User: The target is the sporulation transcriptional regulator SpoIIID from Bacillota: MNDHIYQRVIDIARYIASTKATVRAAAEKFGVSKSTVHKDVTERLGAVHAGLYAEVQEVLQYNKEVRHLRGGDATRRKYKG

My starting design is this antibody Fv: VH: QVQLQESGPGLVKPSETLSLTCTVSGFSVKSANWHWVRQAPGKGLEWLGVITKQGDWFYNTPFTSRLTISVDTSKNQFSLKLSSVTAADTAVYYCARYSDTELDHWGQGTLVTVSS VL: EIVLTQSPDFQSVTPKEKVTITCRASQSVSKYLHWYQQKPDQSPKLLIKHASTLASGIPSRFSGSGSGTDFTLTINSLEAEDAATYYCQQWYEIPMTFGQGTKLEIK

Structure prediction before any mutation:
């Protein structure tokens, strides 16, 4: 087992799943590039942990959707309310 | 059609290195995750490890110090080296392609016997 | 690592009867459990993927069910060609693990 990469991938994935962190926040936390985090949780994670991969993909999709809603929806609610 | 074929010596002496090659045809070795699985005579299946299309490798814990999986893109092959073998390493060795969430293509298997 | 325990280890069965094989995981594997058939001197053949989805070309007498820790492979009307060893396998996390196998023989 490539323990160094496995452990980094799992640690990043656990952090994202538990805290709902963005790719950018995880990159900052772990001292790696955003592209490294993205590759770790999209390309590498599925090869080593299918369950955690599914959890993380849900978080990433939720964060993407919330960013859209938060930007537009928060503005509308603020002005309406 | 994707086909996988294991090749290598069928007999290896104790303490030496077992070396096998899986030749891939009908598909690029660079485009999938590749596995080795073995089966001792009369026993169940044991996963050895994977090399990913990104070039990362992950080995089952008992083999971390002895196993090397590598890819040769020029020959469209991937390979297995298992060092310091004993009789416990006698098995049929299978190479396999991982597609999505399952092993969808397997080689025919090759028996390797570790014996003086 | 996730241990998969199959039951029974061995079963001698009469043709056309229903056969049930179970697989219990030591921790949840969600639906990431697969079933393989292996006949003597052959490589394993995928039967069921993701607990319940029949693999391409597999007869409908085979079915799978379960989620989490408890899974079942069923052969509704056993045929002579179904004599083989059956393995469950998880790929929820590394290391990929297999059950110990269930050997079916025809009476």
């Amino acid at each position: 087992m490539n323990d160094h990469i496995y452990q980094r991938v799992i640690d990043i994935a656990r952090y994202i799943a538990s805290t709902k962190a963005t790719v950018r926040a995880a990159a900052e936390k772990f001292g790696v590039s955003k592209s490294t985090v993205h590759k770790d949780v999209t390309e590498r994670l599925g090869a080593v942990h299918a369950g955690l991969y599914a959890e993380v993909q849900e978080v990433l999709q939720y964060n993407k959707e919330v960013r859209h809603l938060r930007g537009g929806d928060a503005t509308r609610r603020k002005y309406k309310g | 059609q994707v086909q996988l074929q294991e090749s290598g010596p069928g007999l290896v002496k104790p303490s030496e290195t077992l070396s096998l090659t899986c030749t891939v045809s009908g598909f690029s070795v660079k485009s999938a995750n590749w596995h080795w699985v073995r089966q001792a005579p009369g026993k169940g299946l044991e996963w050895l490890g994977v090399i990913t299309k990104q070039g990362d490798w992950f080995y089952n814990t008992p083999f971390t110090s002895r196993l090397t999986i590598s890819v040769d893109t020029s020959k469209n092959q991937f390979s297995l080296k298992l060092s310091s073998v004993t009789a416990a390493d006698t098995a049929v060795y299978y190479c396999a392609r991982y597609s999505d969430t399952e092993l969808d293509h397997w080689g025919q298997g090759t028996l390797v016997t570790v014996s003086s | 690592e996730i241990v998969l325990t199959q039951s029974p280890d061995f079963q001698s069965v009469t043709p056309k009867e229903k056969v049930t094989i179970t697989c219990r995981a030591s921790q949840s594997v969600s639906k990431y459990l697969h079933w393989y058939q292996q006949k003597p001197d052959q490589s394993p053949k995928l039967l069921i993927k993701h607990a319940s989805t029949l693999a391409s070309g597999i007869p409908s007498r085979f079915s799978g069910s379960g989620s989490g820790t408890d899974f079942t492979l069923t052969i509704n009307s056993l045929e002579a060609e179904d004599a083989a060893t059956y393995y469950c396998q998880q790929w929820y996390e590394i290391p990929m693990t297999f059950g110990q196998g269930t050997k079916l023989e025809i009476k």

Where do they meet?

Expert: The structures and binding outcomes here are all computational estimates, with no measurement behind them. Numbering runs sequentially along each chain and follows no antibody scheme.

The site combines the target's N-terminal residues with its largely helical stretch from E43 to G51. Heavy-chain CDR-H2 meets the charged target residues E43 and R44, along with N2, Y6 and V48. Light-chain CDR-L3 follows target A47 to G51, making backbone hydrogen bonds, and CDR-L1 lies beside it.

User: What does light-chain Y32F+Y92G do?

Expert: Light-chain Y32 rests against target A50 and G51, while light-chain Y92 contacts target H49 and G51 and hydrogen-bonds along that segment. The variant is disfavored by the calculation, so the start remains the baseline. No reliable pose emerges, leaving the new contacts unknown. Glycine may cost packing and loosen CDR-L3, but the effects of the two changes cannot be separated.

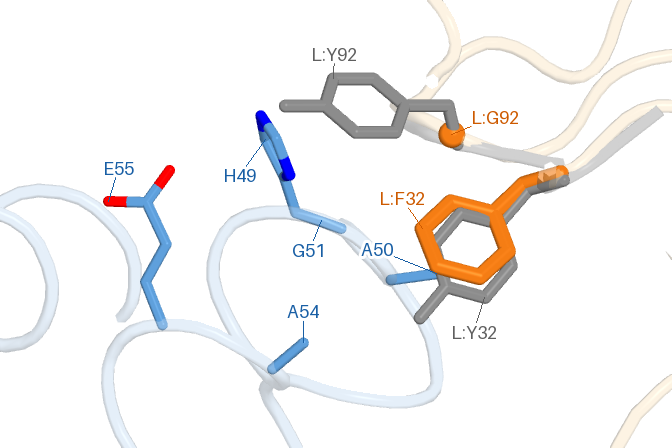
Light-chain Y32F+Y92G is overlaid on the baseline pose near target H49, A50 and G51, with old side chains gray, new ones orange and target residues blue. Here and below, any dashes link polar atoms that lie close in one sampled model; the text counts only contacts that most of the models share.

User: What about heavy-chain Q54N?

Expert: This CDR-H2 glutamine lies against target E43 and hydrogen-bonds to it. The change is predicted to be harmless but brings no gain, and the baseline stays. Asparagine keeps the bond and also contacts target K39, so the shorter amide seems to do much the same job.

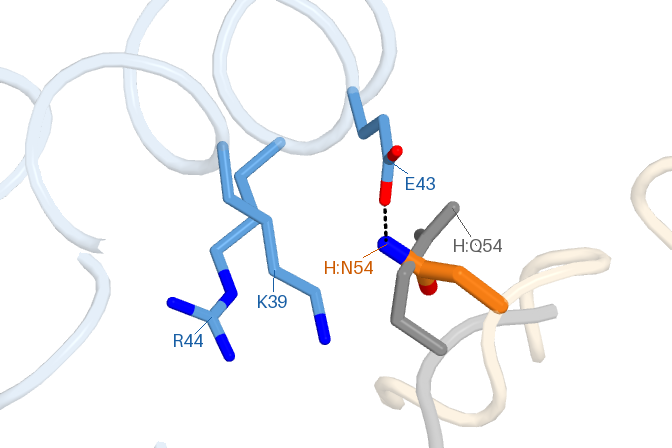
Heavy-chain Q54N is shown with target K39, E43 and R44.

User: And heavy-chain T52I?

Expert: The threonine, also in CDR-H2, only grazes target A47. The calculation strongly favors this variant, which becomes the baseline. Isoleucine settles against target R44. Arginine has a hydrocarbon stem beneath its charged tip, and a larger nonpolar neighbor probably covers that stem better.

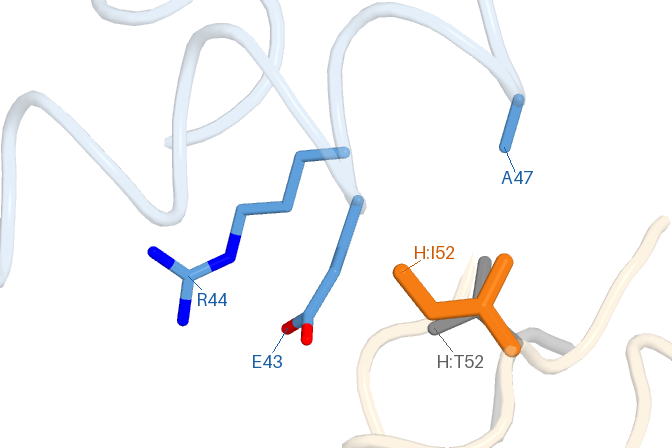
Heavy-chain T52I appears beside target E43, R44 and A47.

User: How does light-chain W91M+E93Q fare?

Expert: Both sit in CDR-L3. In this baseline, the tryptophan just brushes target A50, and the glutamate contacts and hydrogen-bonds to target H49. The pair is predicted to be helpful and is carried forward.

Methionine and glutamine make essentially the same contacts as before. Elsewhere, heavy-chain Y98 gains a hydrogen bond to the backbone of target G46, while light-chain Y92 loses its backbone bond to target G51. A small resettling of the interface may explain the gain, but neither change can take the credit alone.

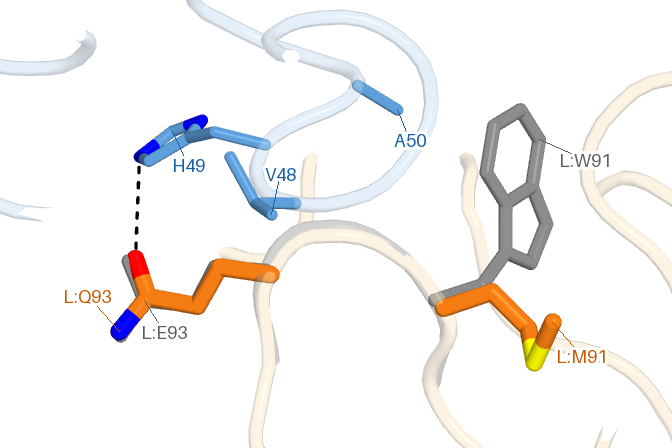
Light-chain W91M+E93Q is shown with target V48, H49 and A50.

User: What happens with heavy-chain T101V and light-chain Y32K+Q93G together?

Expert: Heavy-chain T101 in CDR-H3 skims target A50, light-chain Y32 rests on that same residue, and light-chain Q93 contacts and hydrogen-bonds to target H49. The combination is predicted to be very harmful and is dropped.

Valine has no persistent contact, lysine still meets target A50, and glycine only brushes target V48 and H49. Heavy-chain I52 gains contact with target A47, and light-chain Y92 recovers its bond to target G51, without making up the loss. Removing the side chain beside target H49 is a plausible cause, though it is not isolated.

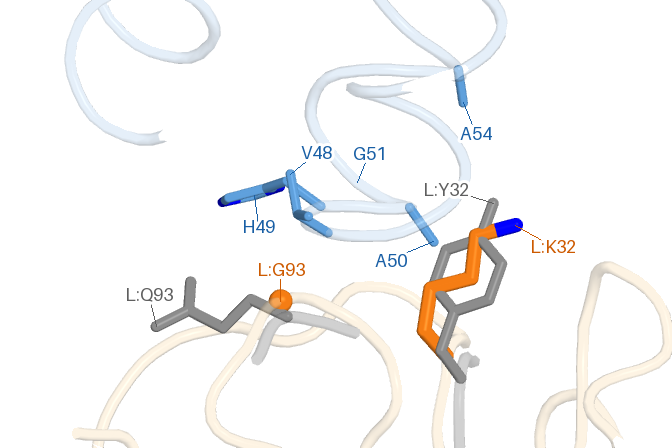
Light-chain Y32K+Q93G is drawn with target V48, H49, A50 and G51.

User: What if the change is heavy-chain I52D?

Expert: The isoleucine lies against target R44. Aspartate is strongly disfavored by the calculation, so isoleucine stays. Despite its opposite charge, aspartate hardly reaches the arginine and forms no salt bridge. Together with the threonine result, this suggests that the position needs nonpolar bulk.

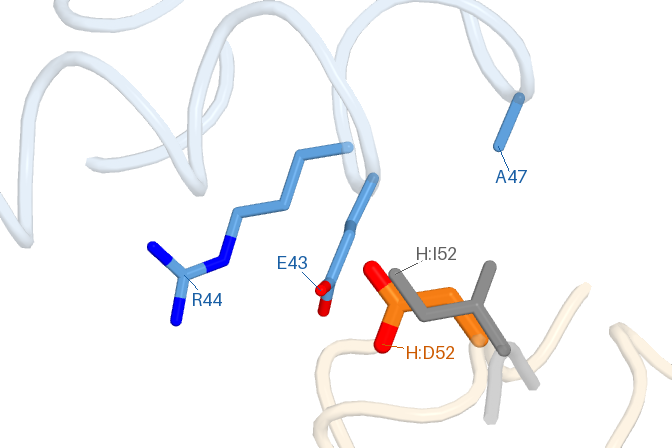
Heavy-chain I52D is shown near target E43, R44 and A47.

User: How about heavy-chain W57T with light-chain Q93Y+M96A?

Expert: Heavy-chain W57 in CDR-H2 leans on target N2. In CDR-L3, light-chain Q93 hydrogen-bonds to target H49, and light-chain M96 grazes target A47. This variant is favored by the calculation, and all three changes enter the baseline.

Threonine keeps only a faint contact with target N2, and alanine has no stable one. Tyrosine lies against target H49 without the hydrogen bond. An aromatic ring can suit histidine, but these contacts do not clearly explain the gain or identify its source.

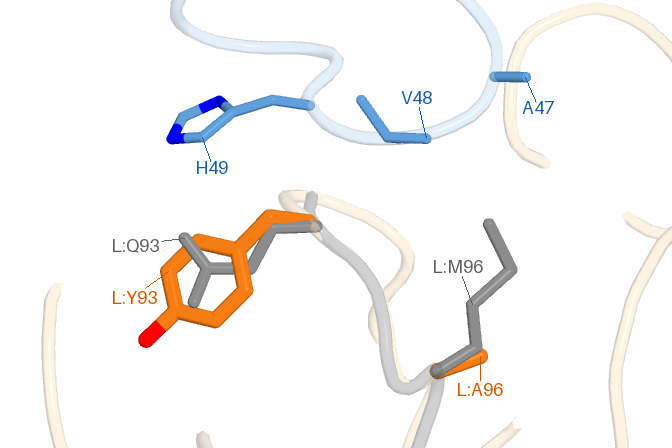
Light-chain Q93Y+M96A appears with target A47, V48 and H49.

User: What comes of heavy-chain Y59H+Y98F with light-chain Y32N?

Expert: Heavy-chain Y59 in CDR-H2 contacts target M1, heavy-chain Y98 in CDR-H3 bonds to the backbone of target G46, and light-chain Y32 covers target A50. Replacing them is predicted to be harmful, and the baseline holds.

Histidine only skims target N2, and asparagine only skims target A50. Phenylalanine lacks tyrosine's hydrogen-bonding hydroxyl and makes no lasting contact. Any of these losses could contribute.

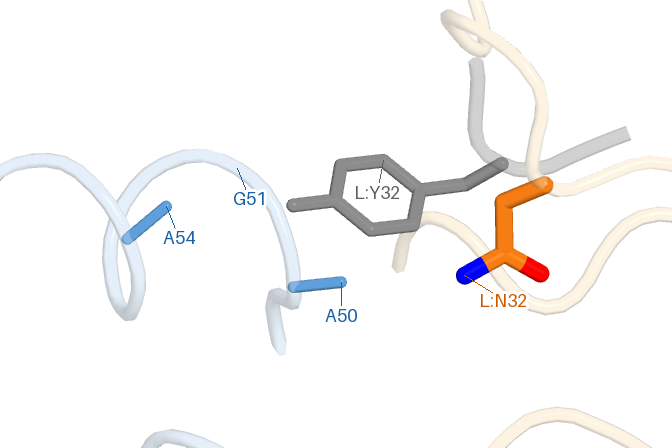
Light-chain Y32N is shown beside target A50, G51 and A54.

User: And light-chain Y93E alone?

Expert: The tyrosine sits against target H49. The calculation rates the two about equally, so tyrosine is kept. Glutamate preserves the contact and adds a hydrogen bond, suggesting that this histidine accepts either a ring or a polar partner.

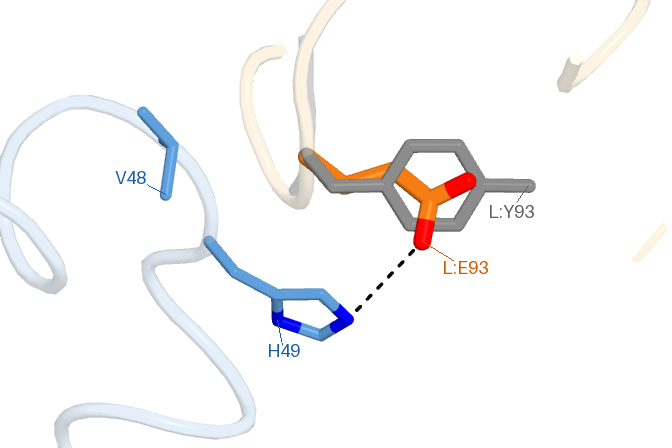
Light-chain Y93E is drawn with target V48 and H49.

User: What does heavy-chain N33G do?

Expert: This CDR-H1 asparagine makes marginal contact with target A47. Removing its side chain is predicted to be harmless, with no gain to carry forward. Glycine has no consistent contact, and there is probably little to lose here.

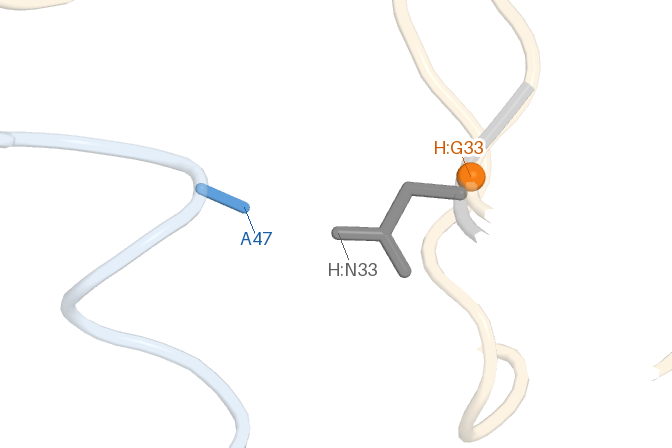
Heavy-chain N33G is shown next to target A47.

User: What about a large residue there, heavy-chain N33Y?

Expert: The comparison is again with the asparagine that grazes target A47. The predicted effect is neutral, and asparagine stays.

Tyrosine contacts target E43 and A47 and hydrogen-bonds to the backbone of the former. Heavy-chain I52 also reaches target E43, while target K39 gains a contact with heavy-chain Q54 and a salt bridge with heavy-chain D56. The contacts do not explain why this fuller interface brings no benefit.

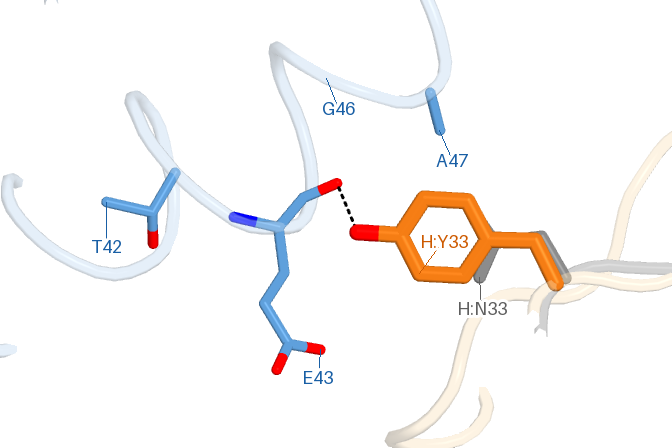
Heavy-chain N33Y appears with target T42, E43, G46 and A47.

User: How does heavy-chain Y59R with light-chain Y32T+Y93D compare?

Expert: These tyrosines contact target M1, A50 and H49, respectively. The variant is neither favored nor disfavored by the calculation and is not adopted.

Arginine and threonine retain only slight contact with their partners. Aspartate stays against target H49 and hydrogen-bonds to target Y6. That bond may offset the losses, or the tyrosines at heavy-chain 59 and light-chain 32 may matter little.

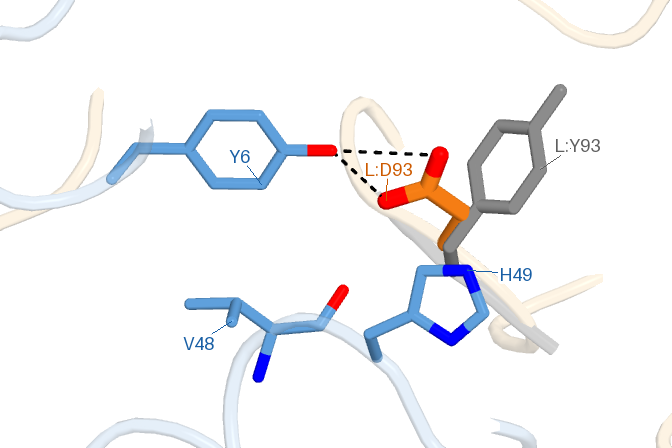
Light-chain Y93D is shown with target Y6, V48 and H49.

User: And heavy-chain D56T+F58V with light-chain Y93E?

Expert: In CDR-H2, heavy-chain D56 forms a salt bridge with target R44, and heavy-chain F58 nestles against target Y6 and V48. Light-chain Y93 contacts target H49. The set is predicted to be very harmful, leaving the baseline as it is.

Threonine merely brushes target I5 and R44, and valine keeps target Y6 but loses V48. Glutamate hydrogen-bonds to target H49, and heavy-chain I52 picks up target A47. Since light-chain Y93E is neutral alone, the likely cause is the lost salt bridge, the reduced hydrophobic packing, or both.

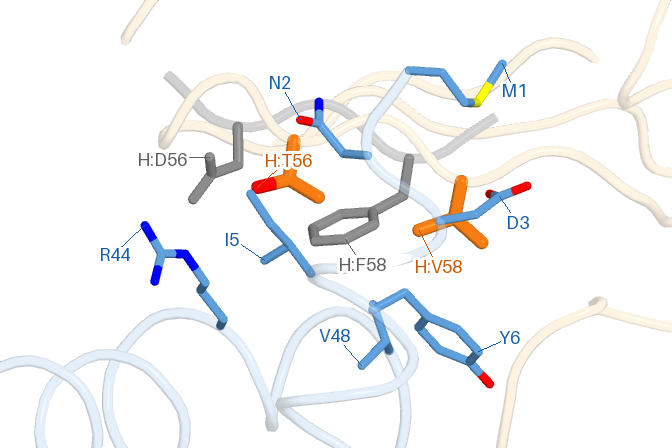
Heavy-chain D56T+F58V is drawn with target residues including I5, Y6, R44 and V48.

User: What does heavy-chain Q54N do on the current baseline?

Expert: The glutamine now touches target E43 without hydrogen-bonding to it. Here the change is predicted to be helpful, and it joins the baseline. Asparagine makes the hydrogen bond to target E43. That may explain the earlier neutral result: in the starting design, glutamine already supplies this bond.

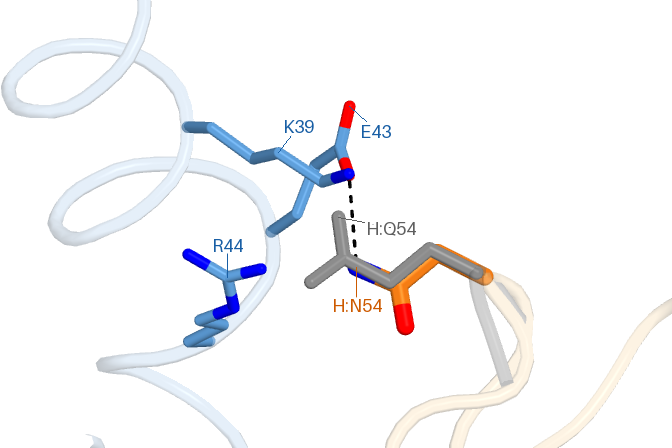
Heavy-chain Q54N appears beside target K39, E43 and R44.

User: What about light-chain I94Y?

Expert: This CDR-L3 isoleucine fits among target M1, Y6 and V48, and its backbone hydrogen-bonds to that of target V48. Tyrosine is strongly disfavored by the calculation and is not kept. The variant has no dependable pose, so its contacts are unknown. The longer ring may crowd this patch and disturb the backbone pairing.

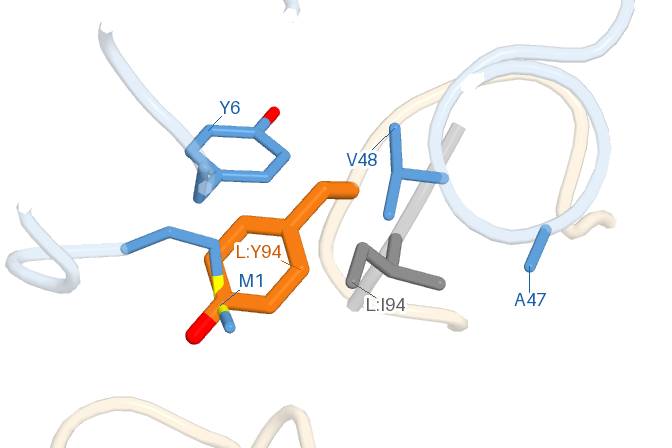
Light-chain I94Y is overlaid on the baseline pose near target M1, Y6, A47 and V48.

User: Which design ranks highest overall?

Expert: The one carrying heavy-chain T52I+Q54N+W57T and light-chain W91M+E93Y+M96A: VH: QVQLQESGPGLVKPSETLSLTCTVSGFSVKSANWHWVRQAPGKGLEWLGVIIKNGDTFYNTPFTSRLTISVDTSKNQFSLKLSSVTAADTAVYYCARYSDTELDHWGQGTLVTVSS VL: EIVLTQSPDFQSVTPKEKVTITCRASQSVSKYLHWYQQKPDQSPKLLIKHASTLASGIPSRFSGSGSGTDFTLTINSLEAEDAATYYCQQMYYIPATFGQGTKLEIK

The calculation strongly favors it over the start, and its interface is predicted with confidence.

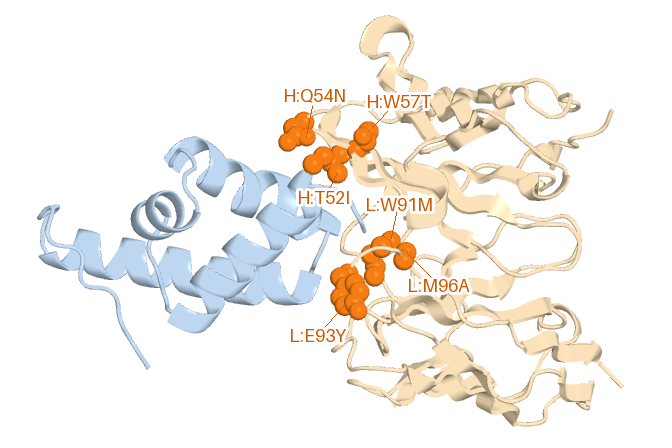
The whole final complex is shown with the target pale blue, the binder pale orange and side chains that differ from the start as orange spheres.

User: So what does this target want from a binder?

Expert: The predictions favor surrounding target R44 with both nonpolar and charged partners: isoleucine at heavy-chain 52, the clearest single gain, and aspartate at heavy-chain 56. Heavy-chain F58 adds a ring across target Y6, R44 and V48, though its contribution is not separated from the aspartate's. A short amide at heavy-chain 54 suits target E43, and heavy-chain Y98 offers a hydrogen bond to the backbone of target G46.

On the light chain, they favor keeping I94 in the patch formed by target M1, Y6 and V48, and Y92 along target H49 to G51, both with backbone hydrogen bonds. Light-chain 93 can be aromatic or polar, preferably with a side chain that reaches target H49. Heavy-chain 33 tolerates very different sizes without benefit.

The predictions argue against aspartate at heavy-chain 52 and tyrosine at light-chain 94. On the less direct evidence of combined changes, they also discourage replacing heavy-chain D56 and F58 together, or placing glycine at light-chain 92 or 93.